A binder to this site faces a mixed surface, where greasy side chains lie among charges of both signs across helices and a strand. It has to cover the greasy patches without stranding a charge away from water or a partner. The target is a type II toxin-antitoxin system RelE/ParE family toxin from Duganella, possibly one domain of it, and the binder is a nanobody. All structures and binding effects here come from computation, not from experiment.

Target: MSNPSGTSAKCTIRWSSPAEAAMRKTLDHIFLQDPFAAAMVKKRLTAALDVISLQPNIGTPARTKSPRRFPIPKTGHVIEYRFAGNQVVITRWARHAQVRKL

Starting nanobody: QVQLVESGGGLVQAGGSLRLSCAASGRTFSLFAMGWFRQAQGKEREFVATIRLVDDRTYYTNSVKGRFTISRDDATNTVYLQMNSLKPEDTAIYYCAAGRGLAISSPYEEEGYGYWGQGTQVTVSS

The two are predicted to dock like this:
């Protein structure tokens, strides 16, 4: 359907199998330790996906312009994604590399 | 790993009400949304309503706004669809569906729902 108003349409979010599995493993692990913290991560992930679905260019592009990275606020995690047309594919769920500088 | 069981369907006169229930069991923490789709005989299954489990945001197809209310019980992993002012065109098999992240940005697309119940028949006589 050709529609000139596509700038306000939400993109569809899909997950690659590896990214979804990694996200689920993280949530399961956190849930076993602290269900409240796990619920907060779900909430922040949901908010991030809402933003990306409306503004898929918001993530920081790689040198090759894809994938884009979006750090999920206050979770220590980042998602990487590609988008084309009105579809966003989450290709990686990873711990933010903040590492040993403590 | 998630099972969904619907209940509450039946036969009702036009203008009447029914309340559908969907109980989720299994690894329900993985779910981000639960909702309802329906399929009338000879038609494609269509979106009815969904609720996001993280913030209780709700979405409805236009033909049911103001008549149907989706809600949930925080303690029991159960979602309800209160259907008021029922019309013959609401006659369908109603399916509970549960999904992960995809259902957040496109709640009306079946693709976002990886778990489905067996369906419950709602028949509205004129």
């Amino acid at each position: 359907m050709s529609n000139p108003s596509g700038t306000s349409a939400k993109c569809t979010i899909r997950w690659s199998s590896p990214a979804e599995a990694a996200m689920r493993k993280t949530l399961d692990h956190i849930f076993l330790q602290d269900p409240f913290a796990a619920a907060m991560v779900k909430k922040r992930l949901t908010a991030a996906l809402d933003v990306i679905s409306l503004q898929p260019n918001i993530g920081t592009p790689a040198r090759t312009k894809s994938p884009r990275r979006f750090p999920i606020p206050k979770t220590g995690h980042v998602i990487e994604y590609r988008f084309a047309g009105n579809q966003v594919v989450i290709t990686r769920w990873a711990r933010h590399a903040q590492v040993r500088k403590l | 790993q998630v099972q969904l069981v619907e209940s509450g369907g039946g036969l009702v006169q036009a203008g009447g009400s029914l309340r559908l229930s969907c109980a989720a069991s299994g690894r329900t923490f993985s779910l981000f949304a639960m909702g309802w789709f329906r399929q009338a005989q000879g038609k494609e299954r269509e979106f009815v309503a969904t609720i996001r489990l993280v913030d209780d945001r709700t979405y409805y197809t236009n033909s049911v706004k103001g008549r149907f209310t989706i809600s949930r019980d925080d303690a029991t992993n159960t979602v309800y669809l209160q259907m008021n002012s029922l019309k013959p065109e609401d006659t369908a098999i109603y399916y509970c569906a549960a999904g992960r992240g995809l259902a957040i940005s496109s709640p009306y697309e079946e693709e976002g729902y990886g778990y489905w119940g067996q369906g419950t028949q709602v028949t509205v006589s004129s």

Numbering is sequential along each chain, not by an antibody scheme. Every edit is to the binder, mostly named by its binding loop (CDR1, CDR2 or CDR3), and each round is judged against the incumbent, the best design so far.

## Round 1: F29V/V54F

Problem: With F29V/V54F, in CDR1 and CDR2, would the binder hold the target more firmly?

Solution: No, far less firmly, by prediction. In the incumbent, F29 nestles against target L27, F31, A38, A39 and K42, while V54 rests on target K42 and T46. The variant yields no reliable pose, so lost bulk at 29 cannot be separated from added bulk at 54.

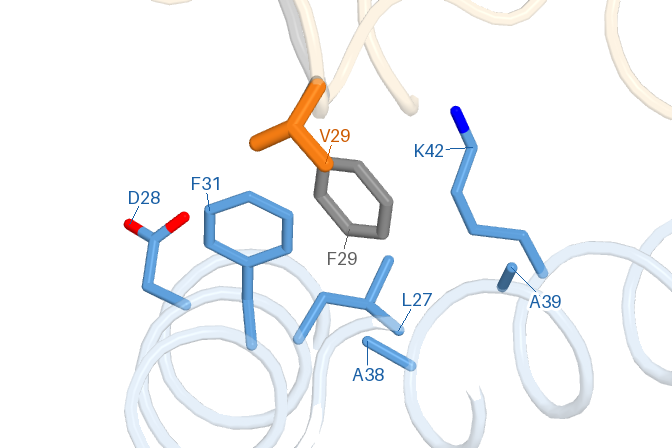
F29V overlaid on the earlier pose near target L27, F31 and K42, with the old side chain gray, the new orange and target residues blue. Here and below, any dashes link polar atoms that lie close in one sampled model; some don't hold up in repeat predictions, and the text doesn't count them.

## Round 2: S106Y

Problem: Does S106Y, in CDR3, impair binding?

Solution: Yes, predicted binding is severely impaired. S106 only grazes target T12, and the variant cannot be placed with confidence. Perhaps a ring has no room beside the strand.

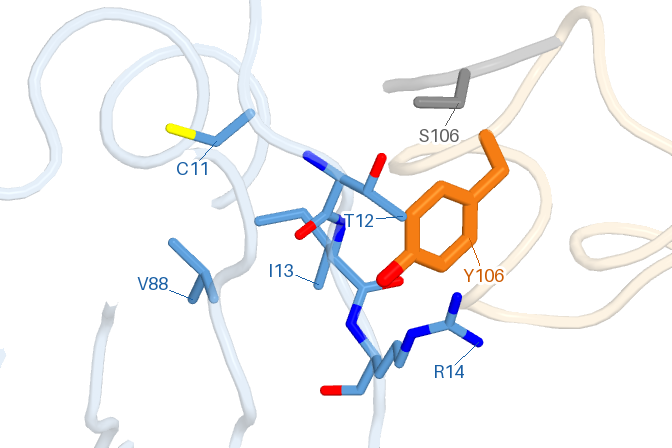
S106Y overlaid on the earlier pose near target T12, I13 and R14.

## Round 3: L31M/F32Y

Problem: Does L31M/F32Y, in CDR1, favour binding or disfavour it?

Solution: It strongly disfavours modelled binding. Binder L31 makes a backbone hydrogen bond to target K42, and F32 lies against target K42 and L45. No trustworthy pose emerges. Tyrosine's hydroxyl may suit that greasy spot poorly, though either edit could be responsible.

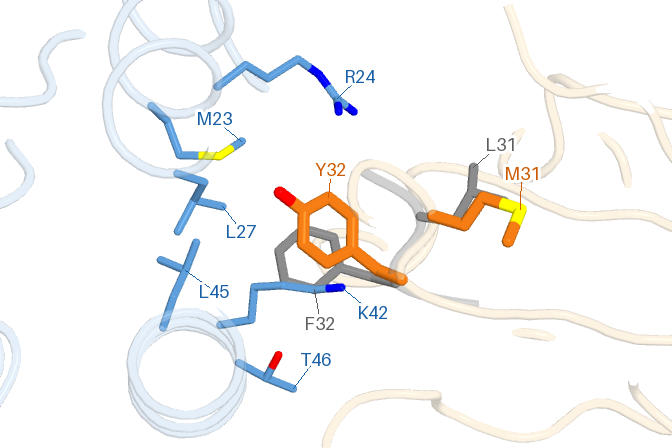
L31M/F32Y near target M23, L27, K42 and L45.

## Round 4: L31I/F32Y

Problem: Is the CDR1 variant L31I/F32Y worth pursuing?

Solution: No, it is predicted to bind far worse. Again there is no dependable pose in which to check the contacts with target K42 and L45. The shared F32Y draws suspicion, but is not isolated.

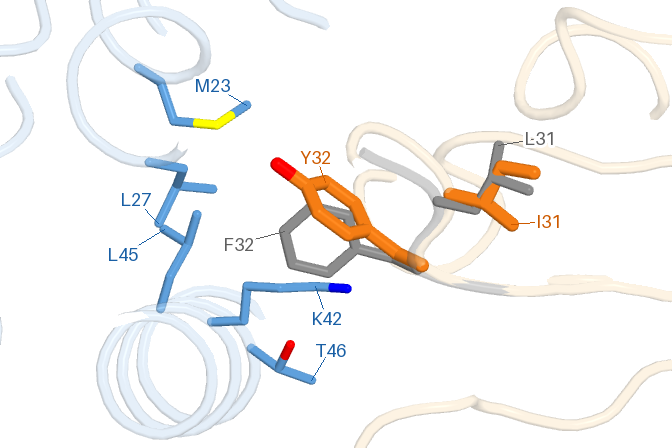
L31I/F32Y overlaid on the earlier pose near target L27, K42 and L45.

## Round 5: R57K

Problem: With R57K, in CDR2, would the binder hold on more firmly?

Solution: No, about as firmly as before in the model. R57 merely brushes target D50, and lysine sits near the similarly positive target K10. This position seems peripheral, and the incumbent stays.

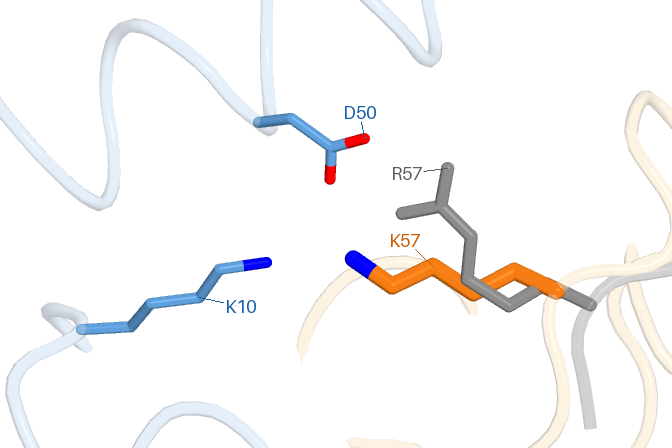
R57K near target K10 and D50.

## Round 6: R100W

Problem: Does R100W, in CDR3, impair binding?

Solution: No, it improves predicted binding. R100 forms a salt bridge with target E20 but sits near the positive target R24. Tryptophan hydrogen-bonds to E20 and lies against both residues, probably keeping a polar link while shedding the repulsion. Binder V54 also gains contact with target K43. This variant becomes the incumbent.

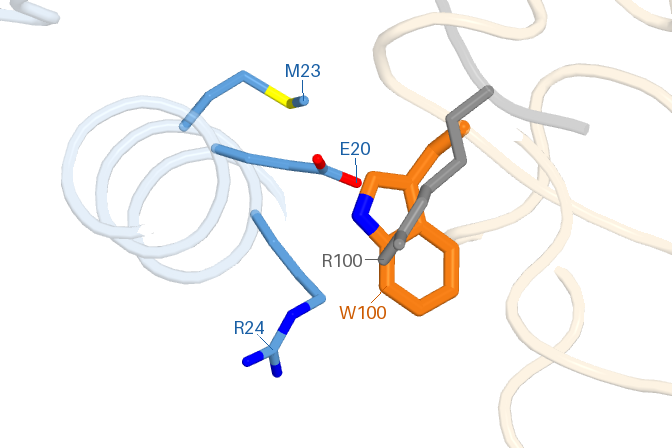
R100W near target E20, M23 and R24.

## Round 7: P107Y

Problem: Does P107Y, in CDR3, favour binding or disfavour it?

Solution: It disfavours it, by prediction. Neither residue touches the target consistently. Nearby, binder S105 loses its packing against target I13 and gains hydrogen bonds to the backbone of target C11 and T12. Proline may help by restraining the loop's shape.

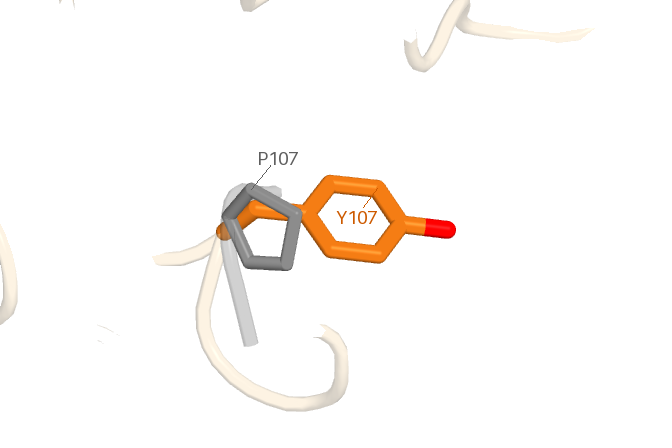
P107Y, with no target residue close enough to draw.

## Round 8: T28V/S105N

Problem: Is the T28V/S105N variant, edited in CDR1 and CDR3, worth pursuing?

Solution: Yes, it is expected to bind better. S105 hydrogen-bonds to the backbone of target I13, whereas the longer asparagine leans on target L49 and hydrogen-bonds to target D50. Position 28 makes no lasting contact either way. The contacts point to N105, but neither edit is tested alone, and both enter the incumbent.

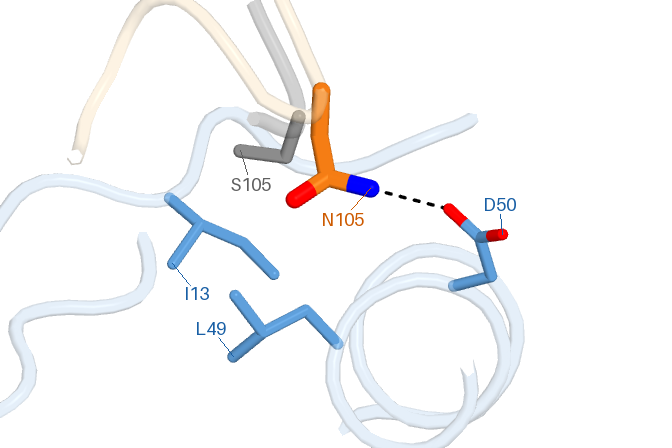
S105N near target I13, L49 and D50.

## Round 9: L31I/R52Y

Problem: With L31I/R52Y, in CDR1 and CDR2, would the binder hold on more firmly?

Solution: No, the predicted hold is far weaker. Binder I31 keeps the backbone bond to target K42. Y52, however, gives up arginine's contact with target T46 and salt bridge to target D50, and binder N105 lets go of D50 too. Losing that acid's partners is the likelier cause.

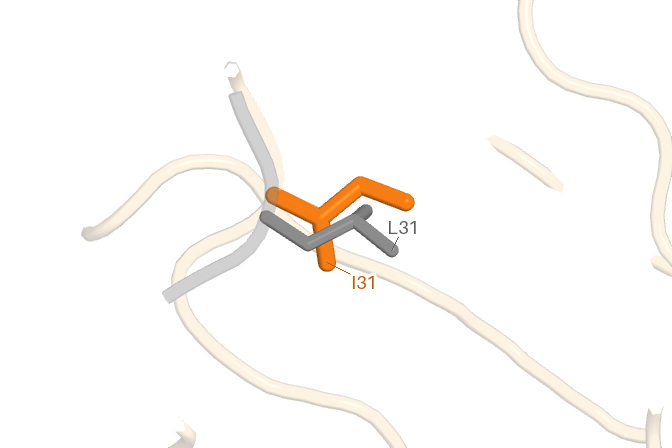
L31I, with no target residue close enough to draw.

## Round 10: W100K/S106D

Problem: Does W100K/S106D, in CDR3, impair binding?

Solution: Yes, heavily, in the model. Lysine forms a salt bridge with target E20 but, unlike tryptophan, puts a positive charge beside target R24. D106 only skims target T12, and binder N105 loses its bond to target D50. Either edit may contribute.

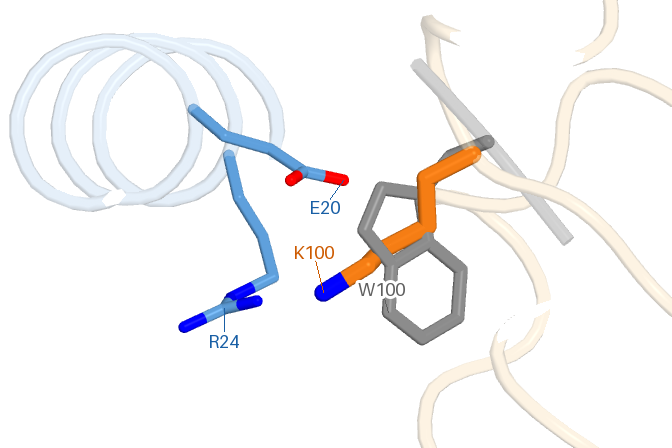
W100K near target E20 and R24.

## Round 11: G101T/Y115F

Problem: Does G101T/Y115F, in CDR3, favour binding or disfavour it?

Solution: It disfavours computed binding. T101 presses on target W15, which glycine hardly reaches, and F115 loses tyrosine's faint touch on target R24. The binder settles differently, and its F32 leaves target M23 and L27, which may outweigh the new contacts.

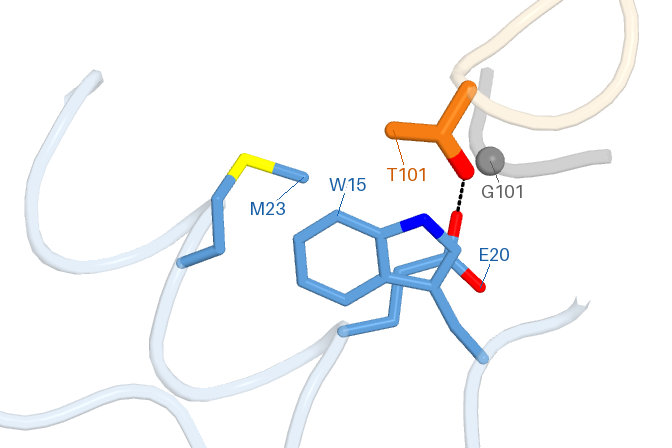
G101T near target W15, E20 and M23.

## Round 12: R52T

Problem: Is the CDR2 variant R52T worth pursuing?

Solution: No, it is predicted to bind far worse. Short, neutral threonine keeps neither the contact with target T46 nor the salt bridge to target D50. Since the edit comes alone, it is direct evidence that R52 matters, probably for both its reach and its charge.

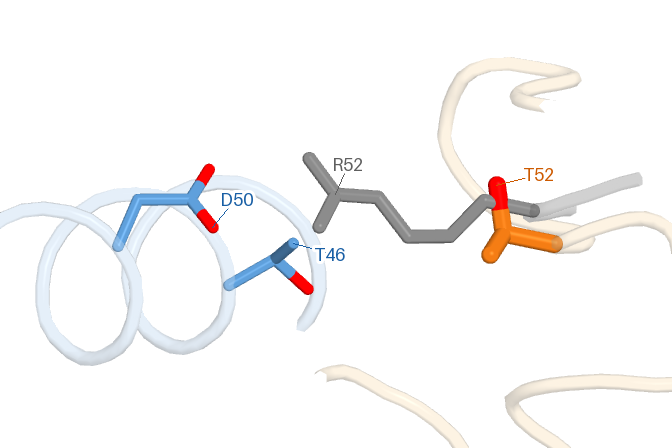
R52T near target T46 and D50.

## Round 13: L102I/E111W

Problem: With L102I/E111W, in CDR3, would the binder hold on more firmly?

Solution: No, far less firmly, by prediction. L102 rests against target R14, and E111 forms a salt bridge with it. I102 only brushes target W15 and E20, while W111 touches R14 without offsetting its charge. Both changes plausibly loosen the grip on that arginine.

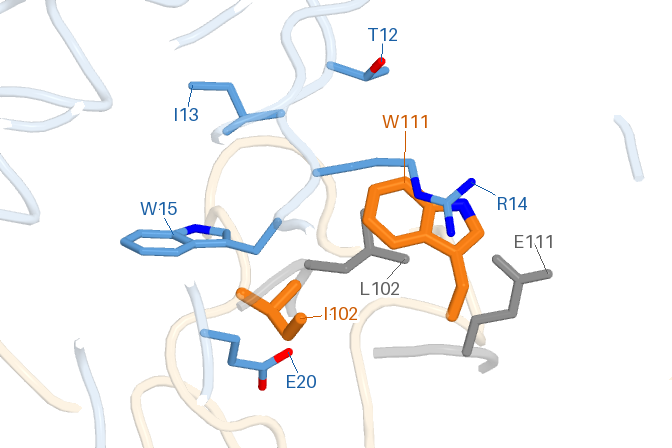
L102I/E111W near target R14, W15 and E20.

## Round 14: W100R/N105T

Problem: Does W100R/N105T, in CDR3, impair binding?

Solution: Yes, modelled binding falls sharply. Arginine restores both the salt bridge to target E20 and the repulsion with target R24. T105 touches target L49 and S53 but lacks asparagine's bond to target D50. Round 6 suggests the reversal at 100 explains at least part of the loss.

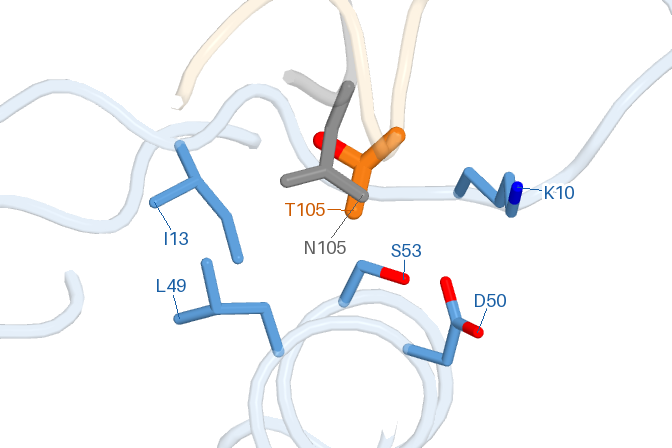
N105T near target L49, D50 and S53.

## Round 15: R52I/G101S

Problem: Does R52I/G101S, in CDR2 and CDR3, favour binding or disfavour it?

Solution: It greatly disfavours predicted binding. S101 gains a hydrogen bond and packing with target W15, but I52 abandons target T46 and D50. Given round 12, the missing arginine could account for the result, masking whatever serine does.

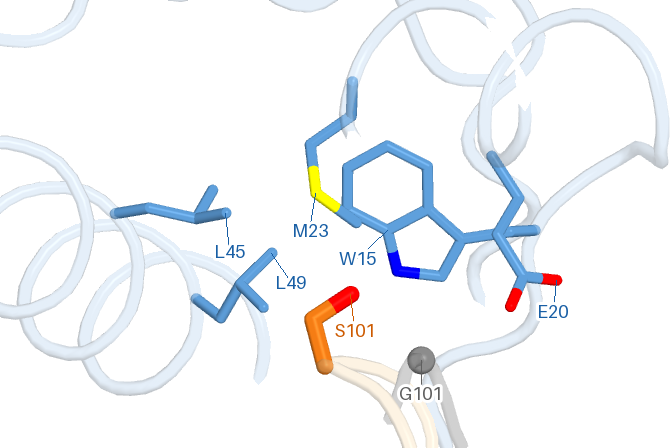
G101S near target W15, E20 and M23.

## Round 16: F32E/N105V

Problem: Is the F32E/N105V variant, edited in CDR1 and CDR3, worth pursuing?

Solution: No, it is expected to bind far worse. F32 covers target M23, L27, K42 and L45, whereas glutamate keeps only K42, as might be expected of a charge facing a greasy patch. V105 trades target L49 and D50 for I13, and the binder moves. Both losses may count.

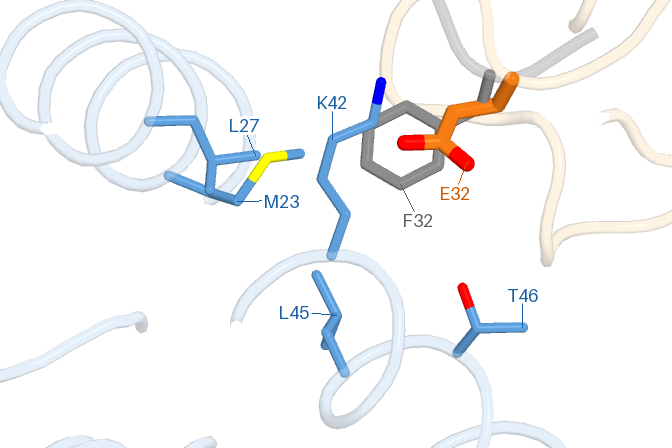
F32E near target M23, L27, K42 and L45.

## Round 17: F32Y/L102F

Problem: With F32Y/L102F, in CDR1 and CDR3, would the binder hold on more firmly?

Solution: No, the computed hold is far weaker. In an altered pose, F102 leaves target R14 for W15, M23, L45 and L49, while Y32 only grazes target K42 and T46. Binder N105 loses its bond to target D50. The two rings may compete for one patch, though F32Y also features in earlier losses.

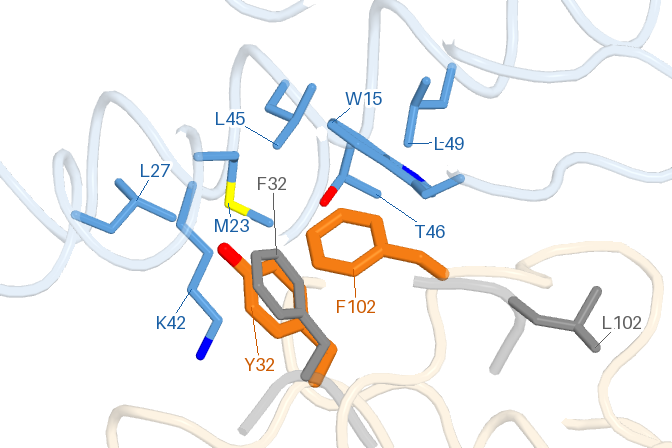
F32Y/L102F near target W15, M23, L45 and L49.

## Round 18: F29I/L31Y

Problem: Does F29I/L31Y, in CDR1, impair binding?

Solution: No, predicted binding is left about intact. I29 keeps target F31, A38 and K42, exchanging A39 for D28. Both edited positions retain their backbone hydrogen bonds to K42, which may explain the tolerance. The incumbent stays.

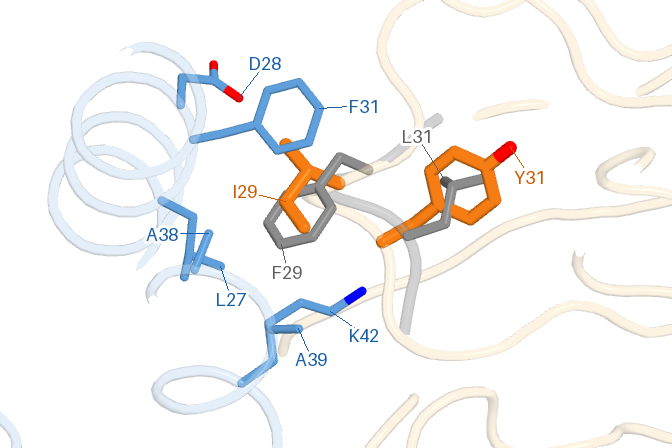
F29I/L31Y near target D28, F31, A38 and K42.

## The final design

The best design is the incumbent from round 8, carrying T28V/R100W/S105N. It is predicted to bind far better than the start, and its modelled interface is moderately confident.

Final nanobody: QVQLVESGGGLVQAGGSLRLSCAASGRVFSLFAMGWFRQAQGKEREFVATIRLVDDRTYYTNSVKGRFTISRDDATNTVYLQMNSLKPEDTAIYYCAAGWGLAINSPYEEEGYGYWGQGTQVTVSS

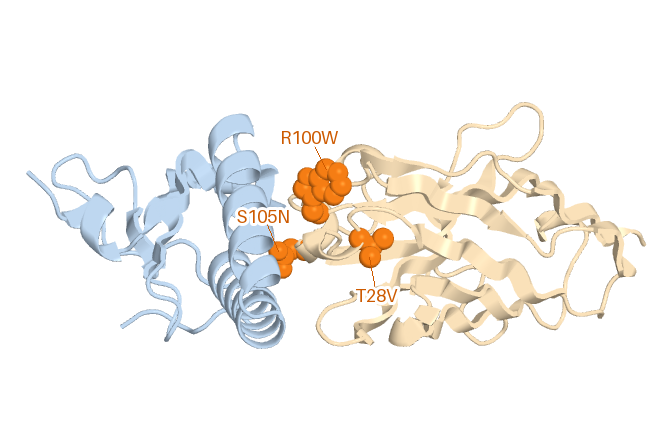
The final complex, with the target pale blue, the binder pale orange and side chains that differ from the start as orange spheres.

## What this target wants

The predictions favour a long, positive side chain at binder position 52, where arginine pairs with target D50; every replacement tried fares far worse. At 100 they favour tryptophan, a neutral ring that donates a hydrogen bond to target E20, over a positive charge beside target R24.

With less certainty, because the edits come in pairs, they favour phenylalanine at 32 against target M23, L27 and L45, asparagine at 105 bonding to target D50, and leucine at 102 with glutamate at 111 around target R14. Hydrophobic residues at 29 and 54 cover the helical surface around target K42. Binder positions 29 and 31 tolerate isoleucine and tyrosine together, and 57 accepts lysine, without predicted gain.

The predictions argue against tyrosine in place of binder S106 or P107, and cast suspicion on polar groups at 32. New contacts alone are a poor guide, since several variants gain them and are still predicted to bind worse.